The binder covers a patch of a DUF985 domain-containing protein from leotiomyceta where strands, loops and helical segments meet. Aromatic side chains and a proline offer a nonpolar surface, bordered by charged residues, most of them acidic. The binder, a 67-residue minibinder, faces this patch with its second and third helices.

Target sequence: MDIPIPSIKPIYHPSPTTSTPKSKSVQTTIQTLHLQPHPEGGYYAETDRPPLQIPNPHRKDQSDTNNNTDNTRSLSSTIYYYLTPDSPTCFFHLNRSRTIHSLHRGRARYVIIHADLATHDGPAPVTSFVVGPDLDKGERMQWVVEGGKYKACYLLPDYPSENGDGESEGLLITETVVPGFEFEDHEFLNPQTMESLLPEEQCRALSWMLKKDG

Starting binder: MTPAERRVYRAVEREAARIGKSPTAGNMNEADGFEVYFAVAKHLPPGSADRRFASEILKAAIDLHRQ

Predicted complex (target, then binder):
């Protein structure tokens, strides 16, 4: 952890009842890259999915088989992903596949719940780190989240300040998922699962990054 | 189809219809499939056969669109 868990707090607070205006840079990015709202928060577009198929490494339940549809996965899939001041939170979710991230611009904080490391004896570890261009401060321009972990992130200002405030033109990244993304490989974190993974105080500190039911 | 599968299929149709689409009309692109899947899946147990069936329906719908 690079900061205490209680210090993990939102920076940008879009109104749920009033449209938050998008800056020209944000609007141009969305239009130029043809981005759509993402159910996780922010915006995205898939830019690549090769036709090559590989054996599905994620099969768990042999009794629930459809041999033609569950036996393989695409080699990979790639998206643009974009957090903005009007949609500044990527809510906690898990992918069974490995995700490789590359920064294009902006800054955000990632929070990882290592659910795959939880044991019957103890809670899942939590880590956090900043993604961004400032290598001298240890910010990451590439990062990998292995399968089976819950990740979330939230937008930070483009430039650090003493008050932790400032403008952002958004976090723009590329994500490549290996093997390629399929819907059934994805789960949003729900409150009950969070409670089973984390101590109560950590649940209270991090629950703002849970996707709310509609 | 089983009764459970029929319920999932109807939920997929309903959510697709909310965005002006249908899983059988060849008009659902990947973003549509993603939106519909999560709208359905949030009411289904994680890791369930019902979620896998919803995914199968929407993958087929996206493949139909790409033809």
């Amino acid at each position: 952890m690079d900061i205490p868990i209680p210090s993990i707090k939102p920076i940008y607070h879009p109104s749920p009842t009033t449209s938050t205006p998008k800056s020209k840079s944000v609007q141009t990015t969305i239009q130029t890259l043809h981005l759509q709202p993402h159910p996780e928060g922010g915006y995205y577009a898939e830019t690549d999915r090769p036709p090559l198929q590989i054996p599905n490494p994620h099969r768990k339940d042999q009794s629930d088989t459809n041999n033609n549809t569950d036996n393989t996965r695409s080699l990979s899939s790639t998206i643009y992903y974009y957090l903005t001041p009007d949609s500044p939170t990527c809510f906690f979710h898990l992918n069974r596949s490995r995700t490789i991230h590359s920064l294009h611009r902006g800054r955000a904080r990632y929070v990882i719940i290592h659910a795959d490391l939880a044991t019957h004896d103890g809670p899942a570890p939590v880590t956090s780190f900043v993604v961004g261009p400032d290598l001298d401060k240890g910010e990451r321009m590439q990062w990998v989240v292995e399968g089976g972990k819950y990740k979330a992130c939230y937008l930070l200002p483009d430039y650090p300040s003493e008050n932790g405030d400032g403008e952002s033109e958004g976090l723009l990244i590329t994500e490549t998922v290996v093997p390629g993304f399929e819907f059934e490989d994805h789960e949003f974190l729900n409150p009950q699962t969070m409670e089973s993974l984390l101590p109560e105080e950590q649940c209270r500190a991090l629950s703002w990054m849970l996707k709310k039911d509609g | 189809m089983t009764p459970a599968e029929r319920r999932v299929y109807r939920a997929v149709e309903r959510e697709a219809a909310r965005i002006g689409k249908s899983p059988t009309a060849g008009n659902m692109n990947e973003a549509d499939g993603f939106e519909v899947y999560f709208a359905v899946a949030k009411h289904l147990p994680p890791g369930s056969a019902d979620r896998r069936f919803a995914s199968e329906i929407l993958k087929a719908a996206i493949d139909l669109h790409r033809q």

Nothing here is measured at the bench: all structures and outcomes are computed predictions. Each mutant is made from, and compared with, the template, meaning the best design up to that point.

## Mutant 1: position 30

In helix 2, p.Glu30Arg leaves predicted affinity about the same. The glutamate lies against the target's like-charged Glu46. Arginine forms a salt bridge with that residue but sits near the target's Arg49, probably trading one repulsion for another. The template keeps Glu30.

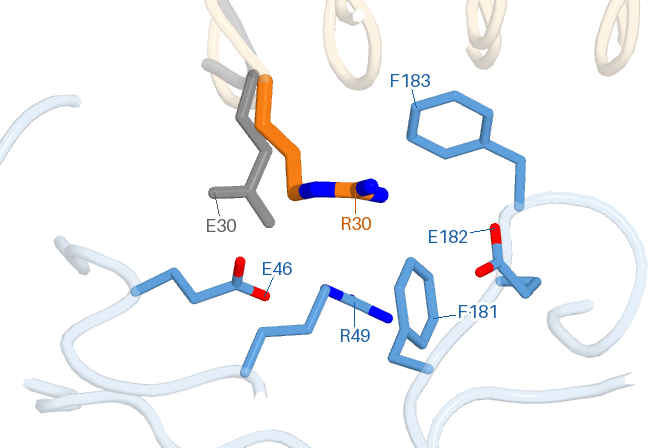
The p.Glu30Arg change, with the old side chain gray, the new one orange, and target residues, including Glu46 and Arg49, blue. These views use one predicted model apiece and draw its polar contacts as dashes; a bond that most other predictions lack is treated as absent in the text.

## Mutant 2: position 31

The helix 2 change p.Ala31Gln is predicted to be harmless, with no gain, and is not kept. Alanine rests against the target's Gln36, whereas glutamine meets the neighboring Pro37. Elsewhere, binder Lys59 loses its salt bridge to target Glu184.

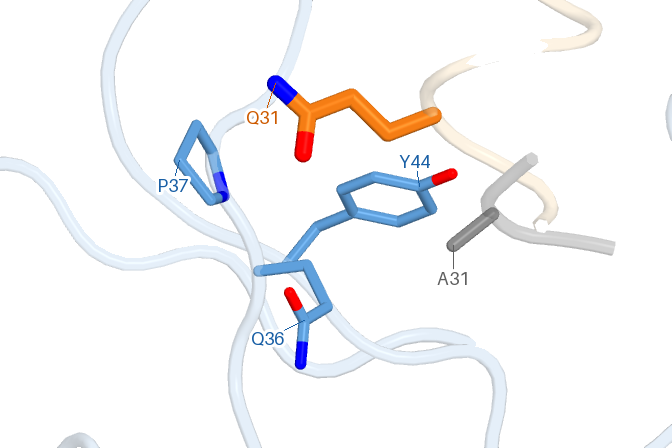
The p.Ala31Gln change beside target Gln36, Pro37 and Tyr44.

## Mutant 3: position 34

With p.Phe34Leu, the binder is predicted to bind far more weakly. In the template, this helix 2 ring nestles among the target's His38, Pro39, Tyr44, Phe181 and Phe183. The mutant cannot be placed reliably on the target, which suggests that a smaller, nonaromatic side chain fills this site poorly. Phe34 stays.

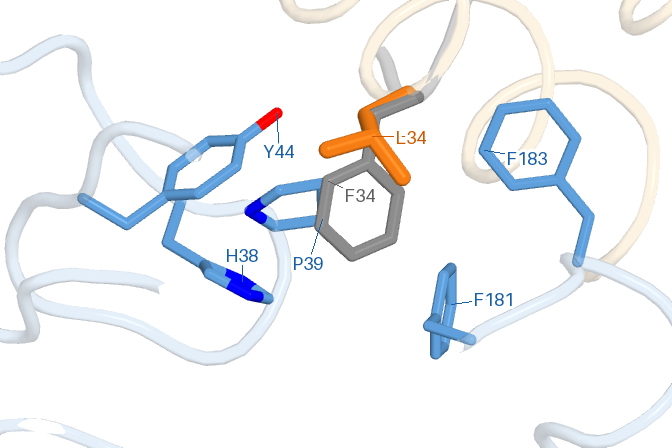
The p.Phe34Leu mutant overlaid on the template's pose, among target His38, Pro39, Tyr44, Phe181 and Phe183.

## Mutant 4: position 59

Predicted affinity increases greatly with p.Lys59Arg, in helix 3. Lysine pairs with the target's Glu182 and Glu184, close to its positive Arg73. Arginine keeps the Glu182 bridge and adds a hydrogen bond to the backbone of target Phe181, although it lies near target Arg49. Its broad guanidinium group probably suits holding a carboxylate and a backbone carbonyl together. Binder Glu30 also gains a bridge to Arg49, and binder Phe38 reaches target Lys211. This mutant becomes the template.

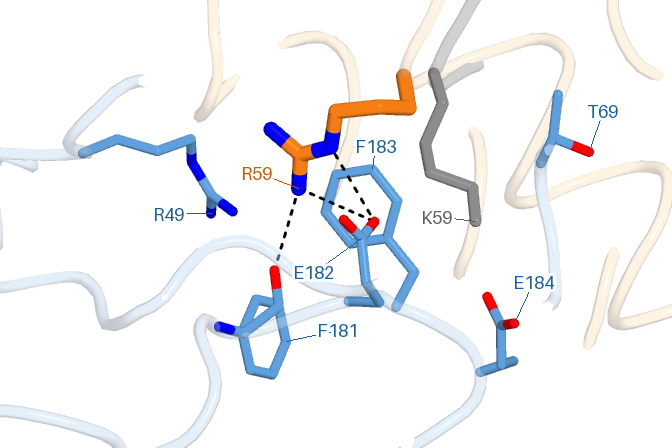
The p.Lys59Arg change with target Arg49, Phe181, Glu182 and Glu184.

## Mutant 5: positions 31, 37 and 46

Together, p.Ala31Ile, p.Tyr37Leu and p.Pro46Asn are expected to reduce affinity sharply. In helix 2 of the template, Ala31 fits against target Gln36 and Tyr44, and Tyr37 leans on target Phe183; the binder's loop residue Pro46 only grazes target Glu187. The mutant has no dependable modelled position. Crowding at 31 or loss of the ring at 37 could be responsible, but no change is isolated, and none is kept.

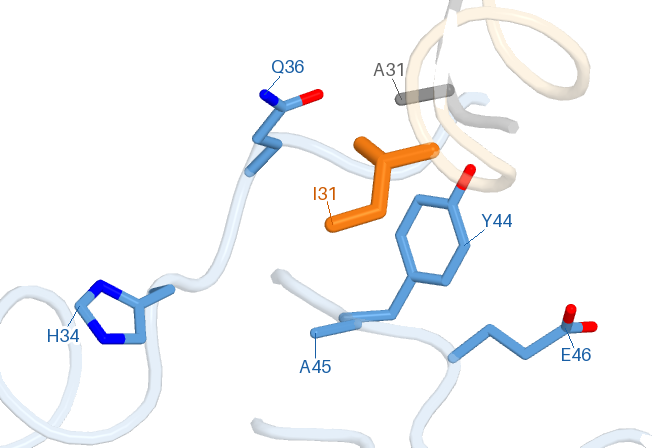
The p.Ala31Ile change near target Gln36, Tyr44 and Glu46.

## Mutant 6: position 47

The predicted effect of p.Gly47Asp is neutral. This loop glycine hardly reaches target Glu187, while aspartate forms a salt bridge with target Arg96. Meanwhile, binder Glu56 loses its hydrogen bond to target Asn67. A charge pair at the rim may be worth little in competition with water. The template is unchanged.

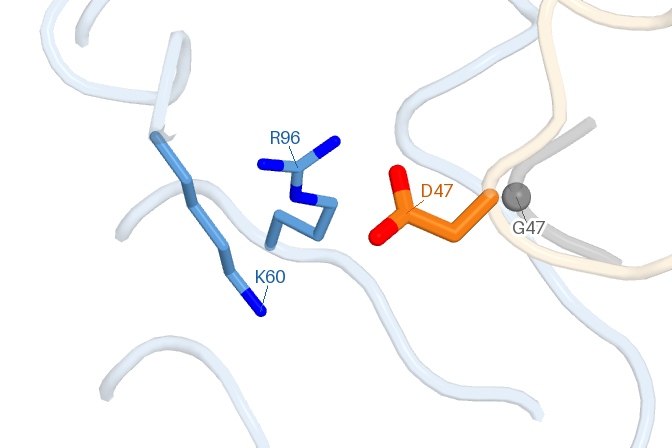
The p.Gly47Asp change with target Lys60 and Arg96.

## Mutant 7: position 38

With p.Phe38Leu, in helix 2, the binder is predicted to bind more tightly. Phenylalanine touches the target's Phe188 and Lys211; leucine keeps Phe188 and meets Pro39 instead. The more compact side chain may fit this nonpolar spot better. Binder Glu30 also gains contact with target Phe183, while binder Glu56 loses its hydrogen bond to target Asn67. Leu38 joins the template.

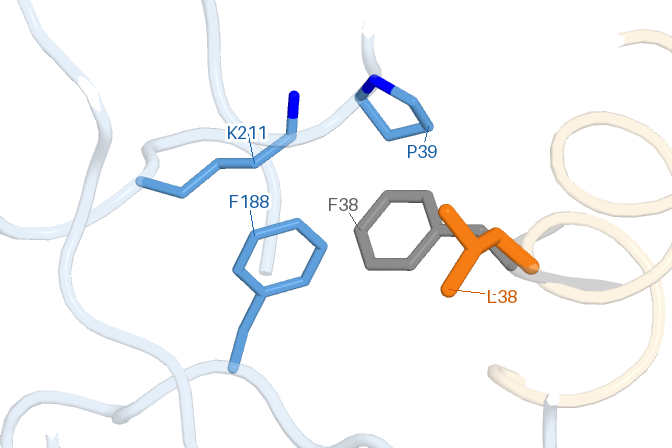
The p.Phe38Leu change among target Pro39, Phe188 and Lys211.

## Mutant 8: position 29

The loop change p.Asn29Tyr is predicted to be very harmful. Asparagine hydrogen-bonds to target Gln36, and with tyrosine no convincing complex emerges. The bulky ring probably cannot reproduce the short amide's bond in the space available. Asn29 remains.

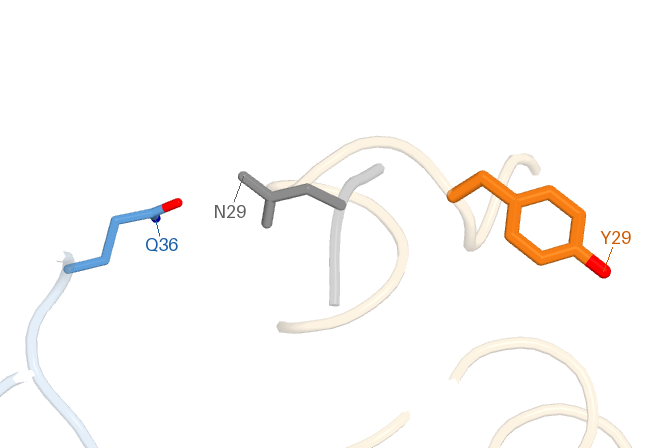
The p.Asn29Tyr mutant overlaid on the template's pose, beside target Gln36.

## Mutant 9: position 33

Predicted affinity holds steady with p.Gly33Ala, in helix 2. Glycine only skims target Phe183, whereas alanine sets its methyl group against the ring, and binder Arg52 gains a salt bridge to target Asp70. These added contacts bring no clear advantage, so the template keeps glycine.

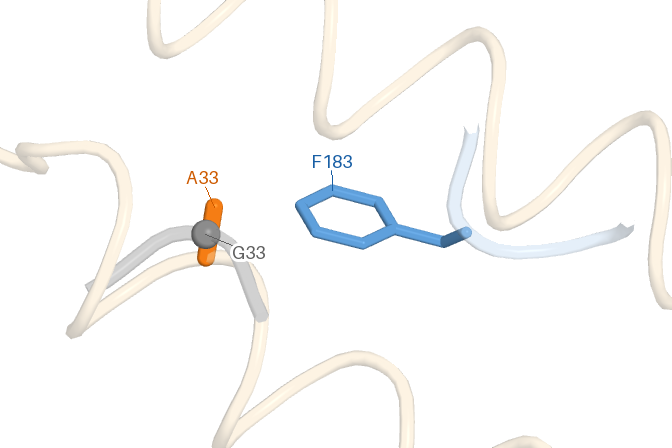
The p.Gly33Ala change next to target Phe183.

## Mutant 10: position 59

Predicted affinity decreases with p.Arg59Glu. The salt bridge to target Glu182 and the hydrogen bond to the target's Phe181 backbone both disappear, leaving one carboxylate facing another. Taken with the lysine result, this suggests that the site prefers a positive charge, especially arginine's. Arg59 is retained.

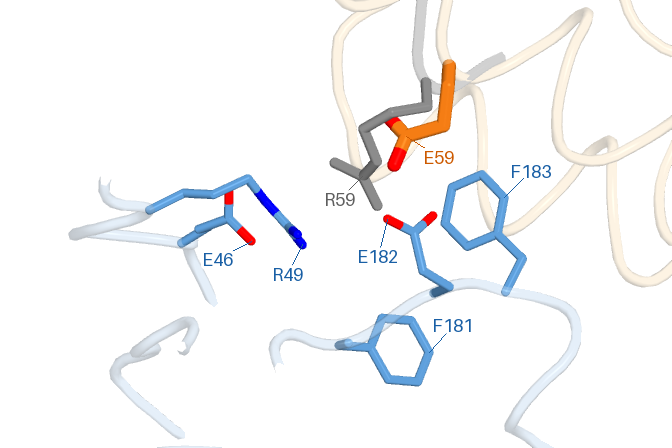
The p.Arg59Glu change with target Arg49, Phe181 and Glu182.

## Mutant 11: position 30

The change p.Glu30Asn is expected to make little difference to affinity and is not adopted. Glutamate bridges to target Arg49 and touches target Phe183, but also presses against the target's acidic Glu46. Asparagine replaces this mix of attraction and repulsion with a hydrogen bond to target Tyr44, apparently an even exchange.

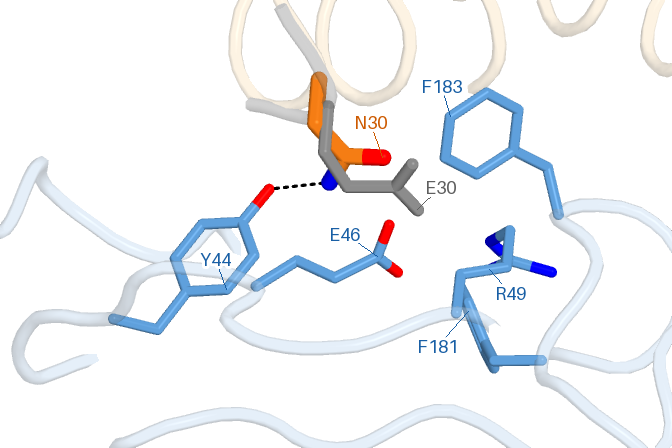
The p.Glu30Asn change with target Tyr44, Glu46 and Arg49.

## Mutant 12: positions 5, 31 and 34

For p.Glu5Asp, p.Ala31Ser and p.Phe34Ser combined, the predicted effect is strongly negative. Position 5, in helix 1, has no lasting target contact in either form. Binder Ser31 stays against target Gln36 and makes a backbone hydrogen bond with target Tyr44. Binder Ser34 still touches the target's Phe183 but loses His38, Pro39, Phe181 and His186, and binder Glu30 parts from Phe183. The missing ring is a plausible cause, given mutant 3, though these changes are not separated. All are dropped.

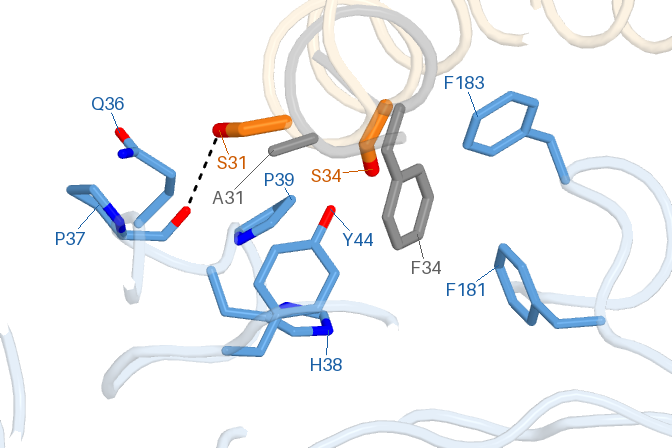
The p.Phe34Ser and p.Ala31Ser changes among target Gln36, His38, Pro39, Tyr44, Phe181 and Phe183.

## Mutant 13: position 47

With p.Gly47Asn, the binder is predicted to bind about as tightly as before. Glycine is marginal to the interface, and asparagine finds no steady partner, although binder Glu56 regains its hydrogen bond to target Asn67. This loop position appears tolerant, and the template stands.

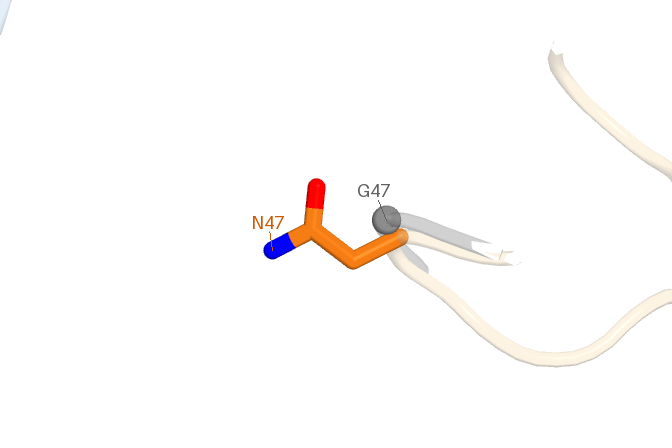
The p.Gly47Asn change, with no target residue near enough to draw.

## Mutant 14: position 52

In helix 3, p.Arg52His is predicted to be neither helpful nor harmful. Arginine lies along target Glu184; histidine keeps that contact, adds a hydrogen bond to it and touches target Asp70. The extra contacts yield no evident benefit, and Arg52 stays.

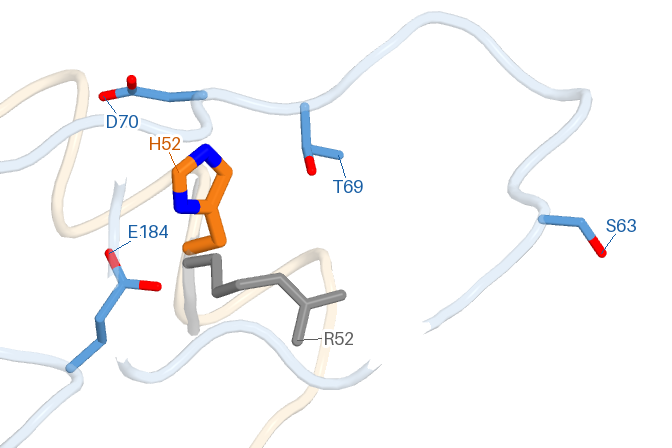
The p.Arg52His change with target Asp70 and Glu184.

## Mutant 15: position 30

The change p.Glu30Lys is expected to reduce affinity and is set aside. Lysine still touches target Phe183 and pairs with target Glu46, but turns the bridge with target Arg49 into a like-charge encounter. Binder Arg51 and Arg66 lose their bridges to target Glu187 and Glu46, respectively, while binder Arg59 moves away from Arg49 and pairs with target Glu184. Since arginine at 30 is tolerated in the starting design, charge reversal alone is an incomplete explanation; the bridges lost in this template may matter.

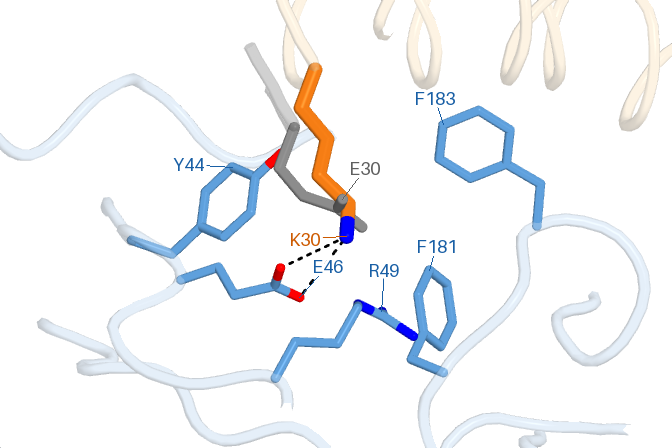
The p.Glu30Lys change with target Glu46, Arg49 and Phe183.

## Mutant 16: positions 33, 56 and 62

Together, p.Gly33Ala, p.Glu56Arg and p.Ile62Val are expected to enhance affinity. Binder Ala33 settles against target Phe183. In helix 3, where Glu56 only brushes target Thr69, arginine lies along the target's Asn67 and Thr69 and hydrogen-bonds to both. Valine at 62 gives up isoleucine's contact with Phe183, while binder Arg59 now reaches that ring and binder Arg52 pairs with target Asp64. Alanine alone is neutral in mutant 9, and the other changes are not isolated, so the credit belongs to the set. All three enter the template.

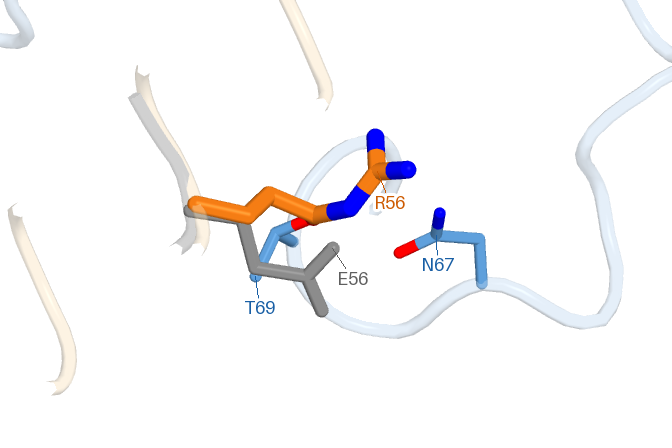
The p.Glu56Arg change beside target Asn67 and Thr69.

## Mutant 17: position 56

Predicted affinity scarcely moves with p.Arg56Asn. Asparagine loses the hydrogen bonds to target Asn67 and Thr69, keeping only a glancing contact with the latter. Binder Arg52 loses its bridge to target Asp64, and the hydrogen bond from binder Ser55 to target Glu184 shifts to that residue's backbone. Arginine's contacts at 56 therefore seem dispensable, but the template is left as it is.

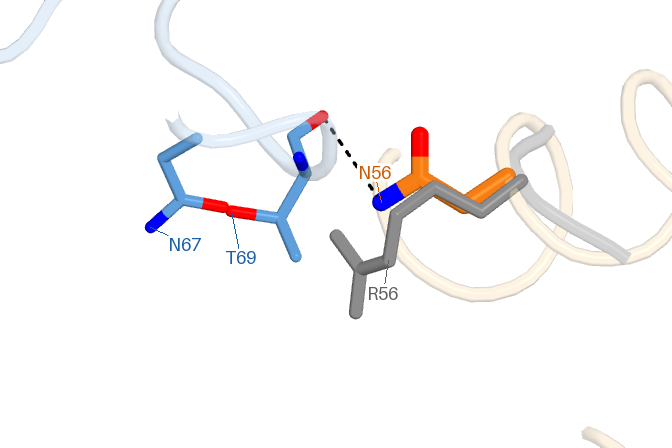
The p.Arg56Asn change beside target Asn67 and Thr69.

## The resulting design

The best design overall is mutant 16, which carries p.Gly33Ala, p.Phe38Leu, p.Glu56Arg, p.Lys59Arg and p.Ile62Val. It is predicted to bind far more tightly than the starting binder, and its interface is modelled with confidence.

Final binder: MTPAERRVYRAVEREAARIGKSPTAGNMNEADAFEVYLAVAKHLPPGSADRRFASRILRAAVDLHRQ

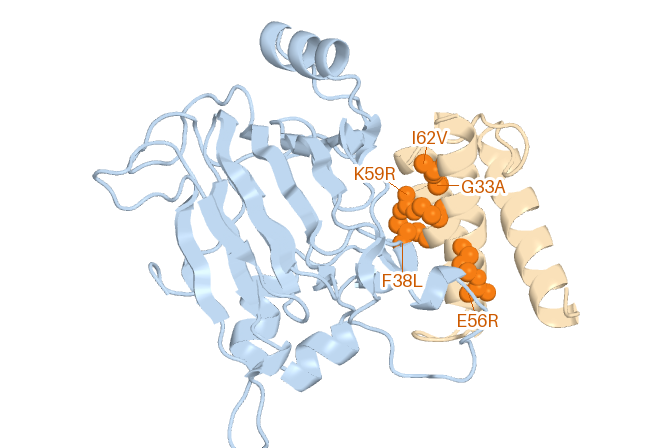
The whole final complex, with the target pale blue, the binder pale orange and side chains that differ from the start as orange spheres.

## What this target wants

The predictions favor a helix 2 that covers the target's nonpolar patch, with phenylalanine at binder position 34 among target His38, Pro39, Phe181, Phe183 and His186, and leucine at 38 against target Pro39 and Phe188. Binder Ala33, Tyr37 and Leu58 further surround target Phe183, though none is shown to be essential by itself. In the preceding loop, asparagine at 29 is favored over tyrosine beside target Gln36.

On helix 3, the clearest preference is arginine at 59, engaging target Glu182 and the Phe181 backbone. Binder Arg51, Arg52 and Arg66 pair with other acidic target residues. Positions 47, 52 and 56 tolerate the single changes tried, and extra polar contacts there bring little predicted gain.

The predictions argue against shrinking the binder's ring at 34, or placing a bulky ring at 29, an acid at 59 or lysine at 30. They also disfavor combining isoleucine at 31, leucine at 37 and asparagine at 46.